# Shaping a minibinder against an SRPBCC domain

The target was an SRPBCC domain-containing protein from Lewinellaceae: MENTVWEFQHAVTCQASCAQIWSFLTDVTNWERLEGTTVNWIRIYGPFDTGTNGETKMPGKMPQRWVIGPVEEERLMVIEVPLEGAVFYNRTELESLEEGKTRILRTMSLAGPNAAGMTDGMQAFEQNAPLGLAKMAREIEAKVAEERKNS

The starting design was an 85-residue minibinder: SEEREERIRERLQKALDFLLEFMEKNGLDELYAEYEKAKEIIDDDEVDAEERVIALNELIDAIEEKKKNKILYLIFIYEHFFIYS

Co-folded model of the target and the binder:
């Protein structure tokens, strides 16, 4: 889109299948559990499909709405965060590298008529987002390992 | 766990450092008292994690009122909370 003013990509390798990663990502209780005491609750208002709304409530704040954008099962999801005259996009893509090993590619972007005035501080996303994606990958791997022990 | 809560506290302390630098670069010295309040709460060993998160968010609110920059919530909140997922 012509209004995209910022974009940042990063990736991690995860020792899990696309299906295992997808199952983790589409269960918002996993999001809530990872955040712990820094989030009051995370809610999705419908199935994990395009157009479904959700909200994240943080201590001391009004809930922040997000919307599920494009979804292709076990391959692609986009979470859209509407702002005033702009949208922040969190796109996640899964590529199978070999059995039980997946590349997770995340593309964060900011677009819209007001987005040009919102780019201050985007360096913090660039510095911290790869660390967050790596932590998520390790949590998924730990859950997969635990499931193998119990099956 | 206590280790997870300590990592959250450390993340909030890093966020305070970023916000102070942002305030200095943007001429927001008038908010230094609000910064000091947030820092005292976040650094206090007896304060729980929810109170620390509220303190950071109140400082972000104060900055956004003066600077009209709503993206700061996304930088700090979504990196800690939403963007991980």

Let's begin with the site. The binder's third helix lay against target loops carrying Thr38, Pro59 and Lys61, its first helix reached target Gly121, and its tail met hydrophobic target residues such as Val81 and Met108. Every structure and every gain, loss or tie here was a computational estimate, not a measurement.

## The fourth helix and its neighbours

The first candidate carried L74V and E79T, and it was predicted to bind more tightly than the starting design. Neither binder position had held a steady contact. Now Val74 rested on the target's Val81 and Phe88, and Thr79 on its Met108 and Ala129. Removing a charge beside these greasy residues plausibly helped, though the whole pose also shifted. This became the current lead.

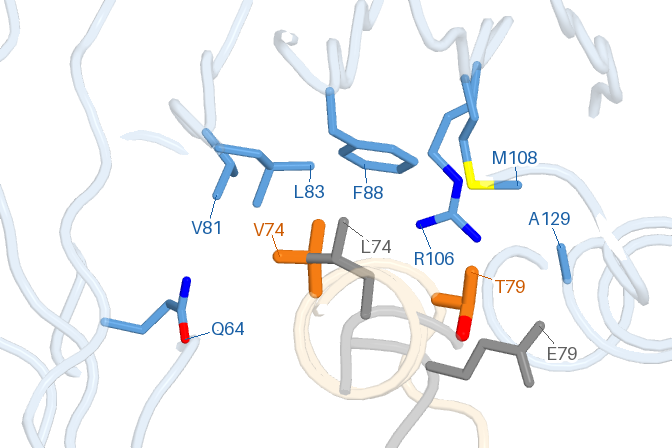
E79T and L74V near Val81, Phe88, Met108 and Ala129, with old side chains gray, new ones orange and target residues blue. These views use one predicted model apiece and draw its polar contacts as dashes; the text follows the consensus of the predictions, so the two can differ.

With I75E and S85N, predicted binding suffered, so the lead stayed. Binder Ile75 had nestled against target Met122 and Phe125, while Ser85 only grazed target Lys135. The candidate could not be placed reliably, but a carboxylate on that hydrophobic patch was the natural suspect.

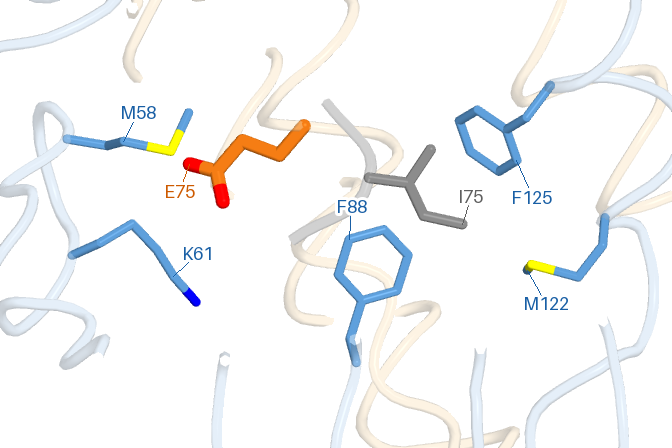
I75E, overlaid on the earlier pose, near target Met122 and Phe125.

Versus the current lead, the E64K and Y73H candidate was probably a far weaker binder, and it was dropped. Binder Tyr73 had covered target Met58 and Lys61, and Glu64 had brushed that lysine. No dependable pose emerged; lysine facing lysine may have been repulsive, or histidine a poor replacement.

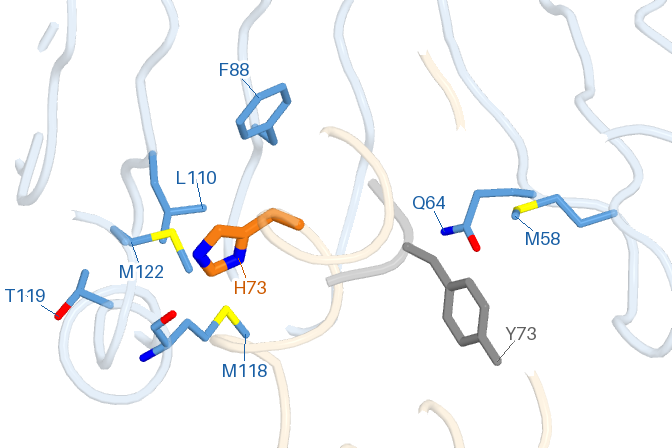
Y73H, overlaid on the earlier pose, near target Met58 and Gln64.

Modelled binding after N57M and S85D moved neither up nor down, and neither mutation was kept. Binder Asn57 had hydrogen-bonded to the backbone of target Pro59; methionine gave that up and leaned on target Met58 and Lys61, perhaps an even trade. Binder Asp85 found no steady partner.

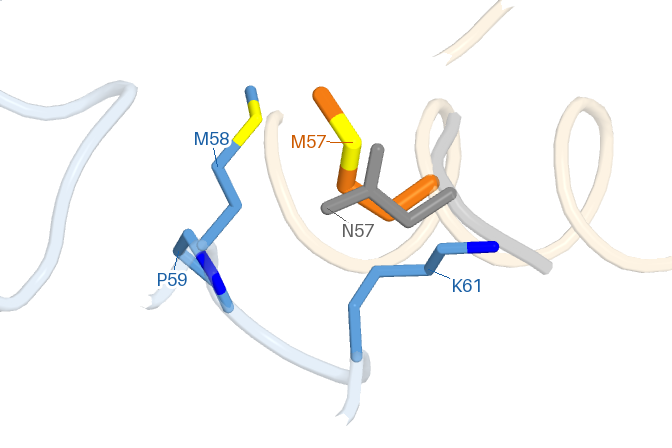
N57M beside target Met58, Pro59 and Lys61.

Introduced together, F81L and I83Y conserved the predicted affinity, leaving the lead unchanged. Binder Leu81 reached target Phe125 and Asn128, where phenylalanine had had no lasting contact. Binder Tyr83 settled on target Leu34, which isoleucine had only skimmed, and made a backbone hydrogen bond with Lys135. Notice that added contacts did not guarantee a gain.

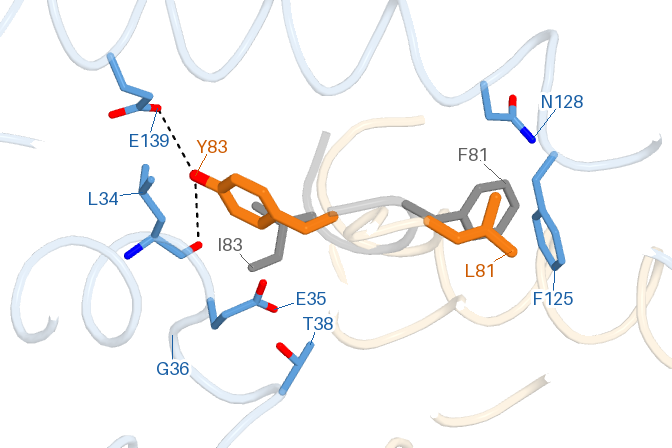
I83Y and F81L near target Leu34, Glu35, Phe125 and Asn128.

## Around the target's Asp120 and Lys61

Next came N26Y and Y73I, and this candidate was expected to bind about as tightly as the current lead, which stayed. Binder Tyr26 hydrogen-bonded to target Asp120, which asparagine had scarcely reached. Binder Ile73 lost the tyrosine's hold on target Met58 and Lys61. The pose shifted, and gains and losses may have cancelled.

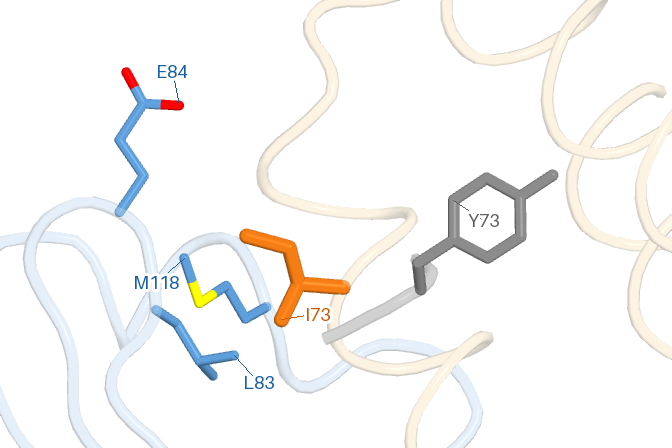
Y73I, with the old binder overlaid on the new pose, near target Leu83 and Glu84.

As for F22S and N69M, computed binding suffered, and both were discarded. Binder Phe22 had lain over target Asp120 and Gly121, and Asn69 against target Met118. The new pose was uncertain, but serine could hardly have covered the flat surface that a glycine offers a ring.

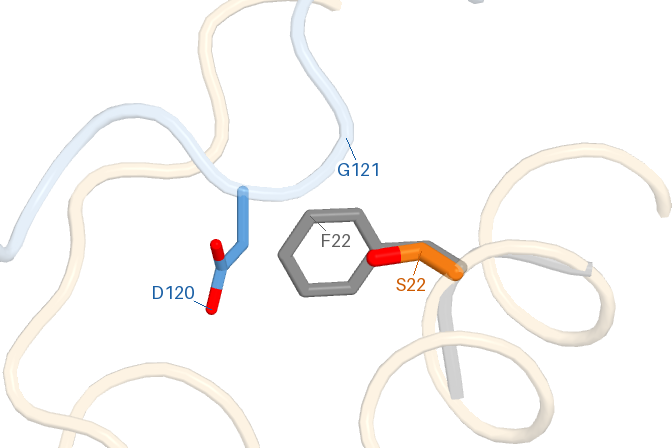
F22S, overlaid on the earlier pose, near target Asp120 and Gly121.

Against the current lead, the Y73T and Y84K candidate was predicted to be much the stronger binder, and it took over. Binder Thr73 left target Met58 but kept touching Lys61 and added a hydrogen bond to it. Binder Lys84 gave up the tyrosine's contact with target Leu34 and held nothing steadily. Elsewhere, binder Asn26 bonded to target Asp120, and Thr79 reached target Phe125. A compact hydroxyl beside the lysine was an attractive explanation, but the mutations were never separated.

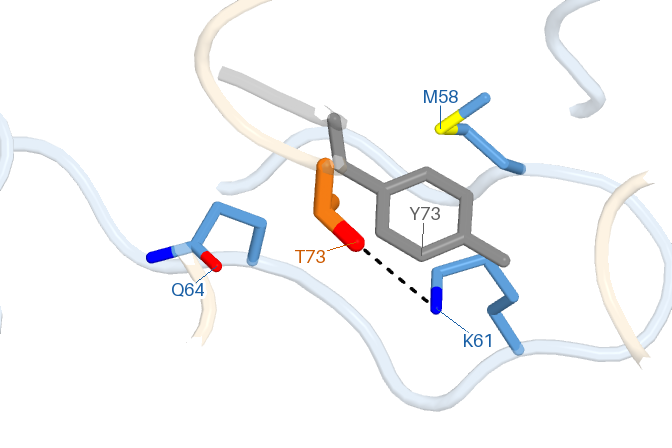
Y73T beside target Met58, Lys61 and Gln64.

In the model, binding after N57Q and K84A moved sharply downward, so neither was kept. Binder Gln57 still touched target Lys61 but lost the bond to Pro59's backbone, and binder Asn26 lost its bond to target Asp120. Binder position 84 had no steady partner either way. Since Met57 had shed the same backbone bond in a neutral candidate, the contacts did not fully explain this fall.

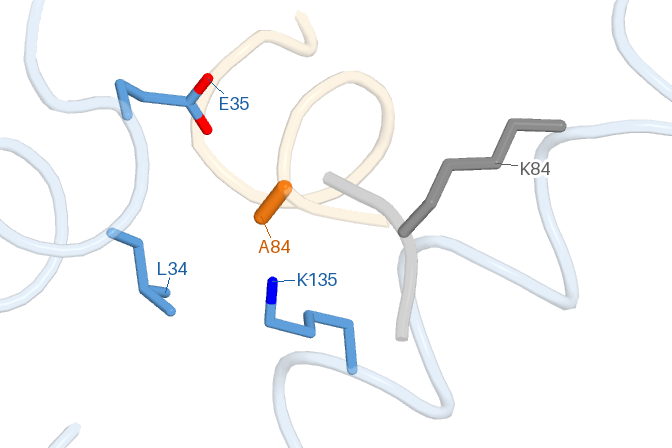
K84A, with the old binder overlaid on the new pose, near target Leu34, Glu35 and Lys135.

K25R with E64R severely compromised the predicted affinity and was set aside. Binder Lys25 had only brushed target Asp120, but Glu64 by now formed a salt bridge with target Lys61. There was no trustworthy pose, though this echoed E64K: a positive charge there probably repelled the lysine.

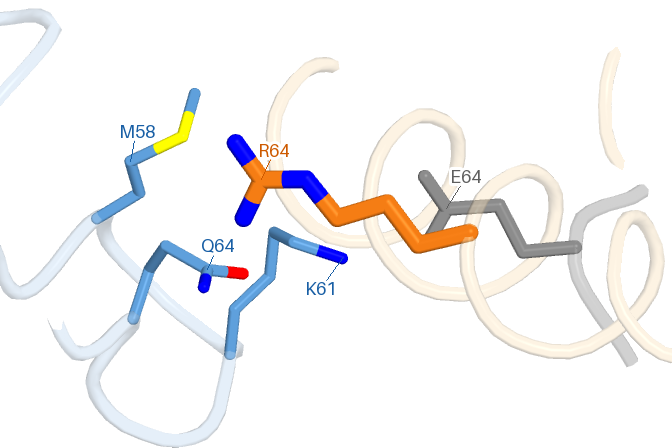
E64R, overlaid on the earlier pose, near target Lys61.

## The tail and the target's helical face

The next candidate combined I83Y and S85D, and it was modelled as a tighter binder than the current lead. Binder Ile83 had touched only target Lys135; the larger tyrosine spread across Leu34, Glu35 and Gly132 as well. Binder position 85 went from no steady contact to an aspartate just within reach of that lysine, a complementary charge. Both mutations had appeared in neutral candidates, so pairing or background apparently mattered. They were carried forward.

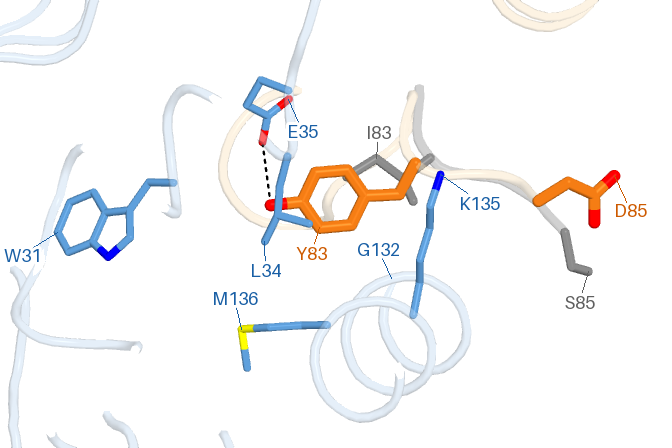
I83Y and S85D near target Leu34, Glu35, Gly132 and Lys135.

With D61R and T79I, predicted binding suffered, and the lead held. Binder Arg61 traded the aspartate's salt bridge with target Lys61 for a hydrogen bond to Gly60's backbone. Binder Thr79 had sat against target Met108, Phe125 and Ala129, with a backbone hydrogen bond to Asn128; isoleucine touched only Ala124 and Asn128. Either change could have been responsible.

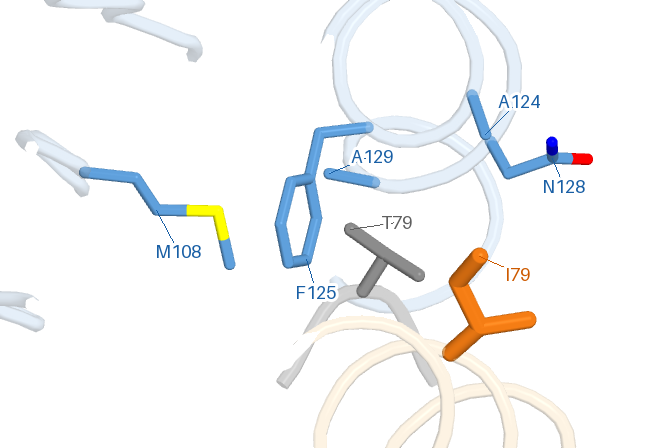
T79I among target Met108, Ala124, Phe125, Asn128 and Ala129.

Versus the current lead, the F22K and T79Y candidate was probably far weaker, and it went no further. Binder Lys22 added a salt bridge to target Asp120, where phenylalanine had simply rested. Binder Tyr79 kept target Phe125 but, like isoleucine, lost Met108 and Ala129 and met Ala124 instead. Perhaps larger side chains could not fit where threonine did.

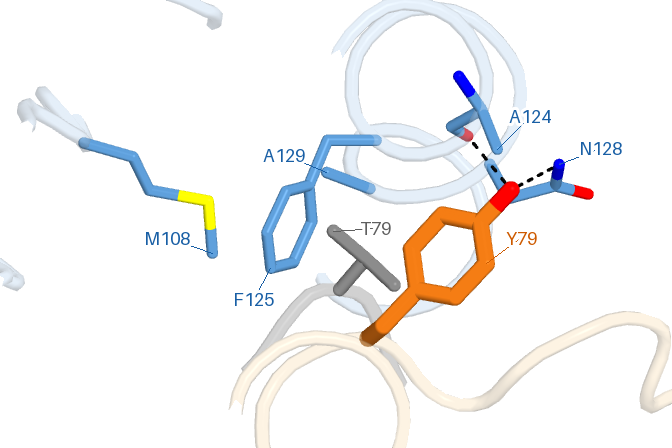
T79Y among target Met108, Ala124, Phe125, Asn128 and Ala129.

Computed binding after L72E and T79N moved steeply downward, and both were rejected. Binder Leu72 had lacked a steady target contact, and the candidate found no convincing pose. Asparagine lacks threonine's methyl group and may have suited the hydrophobic site poorly, though the new glutamate could also have disturbed the binder.

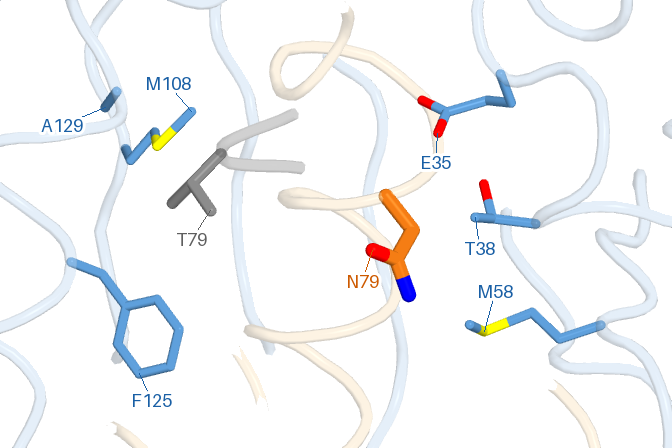
T79N, overlaid on the earlier pose, near target Met108, Phe125 and Ala129.

## Along the fourth helix to the tail

Introduced into the binder, I75L and I77T improved the predicted affinity, giving a new lead. Binder Leu75 kept target Met122 and Phe125 but released Trp6 and Phe88. Binder Thr77 only skimmed target Glu35 and Met58, where isoleucine had pressed on Met58. Thinner contacts did not explain the gain, although leucine generally suits a helix better than isoleucine.

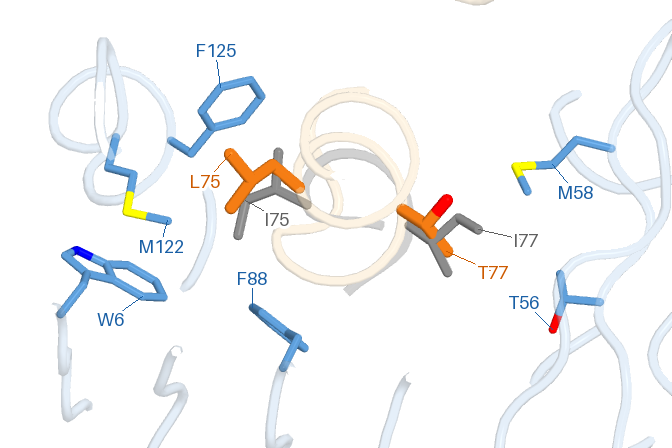
I75L and I77T near target Met58, Phe88, Met122 and Phe125.

Then came N69I and V74M, and the result was expected to bind far more loosely than the current lead, which remained. Binder Asn69 had touched target Met118, and Val74 target Phe88. The pose was unresolved. Methionine may have been too long at 74, or the loop may have needed asparagine, whose earlier replacement also accompanied a loss.

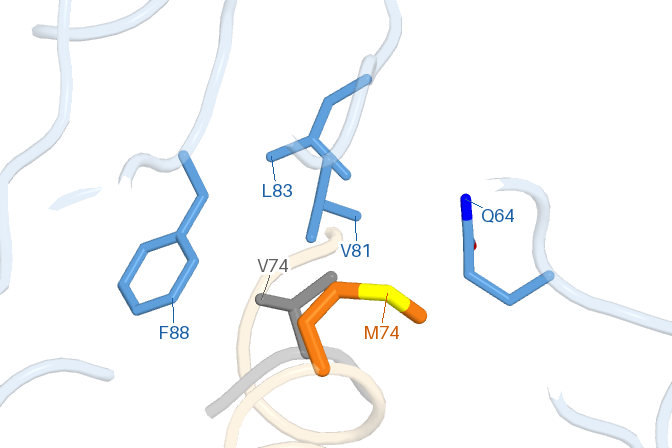
V74M, overlaid on the earlier pose, near target Val81, Leu83 and Phe88.

With F82L and Y83I, modelled binding was essentially unaffected, and the lead was retained. Binder Leu82 touched target Thr38 as phenylalanine had. Binder Ile83 kept target Glu35 and Lys135 but lost Leu34, Gly132 and the hydrogen bond to Glu35. So tyrosine did not appear indispensable.

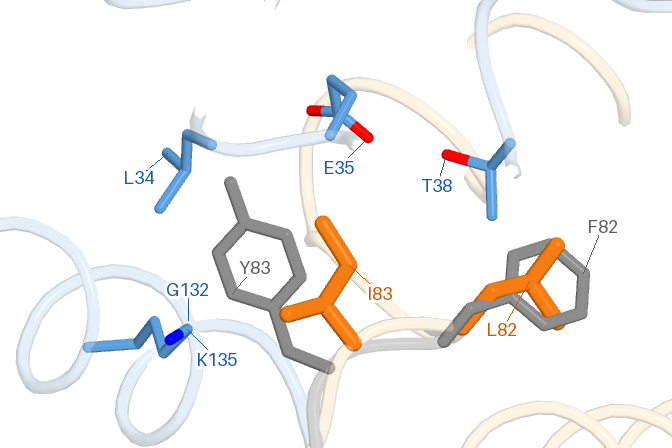
Y83I and F82L near target Leu34, Glu35, Thr38 and Lys135.

## What this target wants

The best design carried Y73T, L74V, I75L, I77T, E79T, I83Y, Y84K and S85D. It was predicted to bind far better than the start, with a confidently modelled interface: SEEREERIRERLQKALDFLLEFMEKNGLDELYAEYEKAKEIIDDDEVDAEERVIALNELIDAIEEKKKNKILTVLFTYTHFFYKD

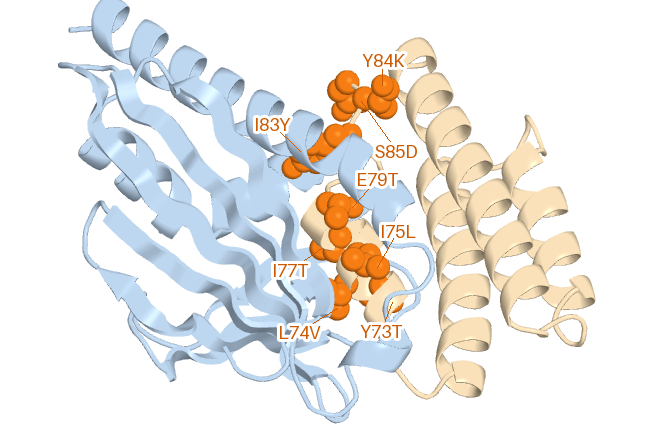
The final complex, with the target pale blue, the binder pale orange and mutated side chains as orange spheres.

Mutations always came in pairs, so take each preference as an inference. The predictions favored a fourth helix with modestly sized, uncharged side chains on the target's hydrophobic surface: valine at 74 against Phe88, leucine at 75 against Met122 and Phe125, and threonine at 79 against Met108, Phe125 and Ala129.

Around target Lys61, they favored binder Thr73 and acids at 61 and 64, with Asn57 bonding to the neighbouring backbone. Near target Asp120 and Met118, they favored keeping binder Phe22 and Asn69. The tail was more forgiving, accepting tyrosine or isoleucine at 83, with Asp85 ending up in a salt bridge to target Lys135.

They argued against positive charges at binder positions 61 and 64, an acid at 75, and bulkier residues at 74 or 79.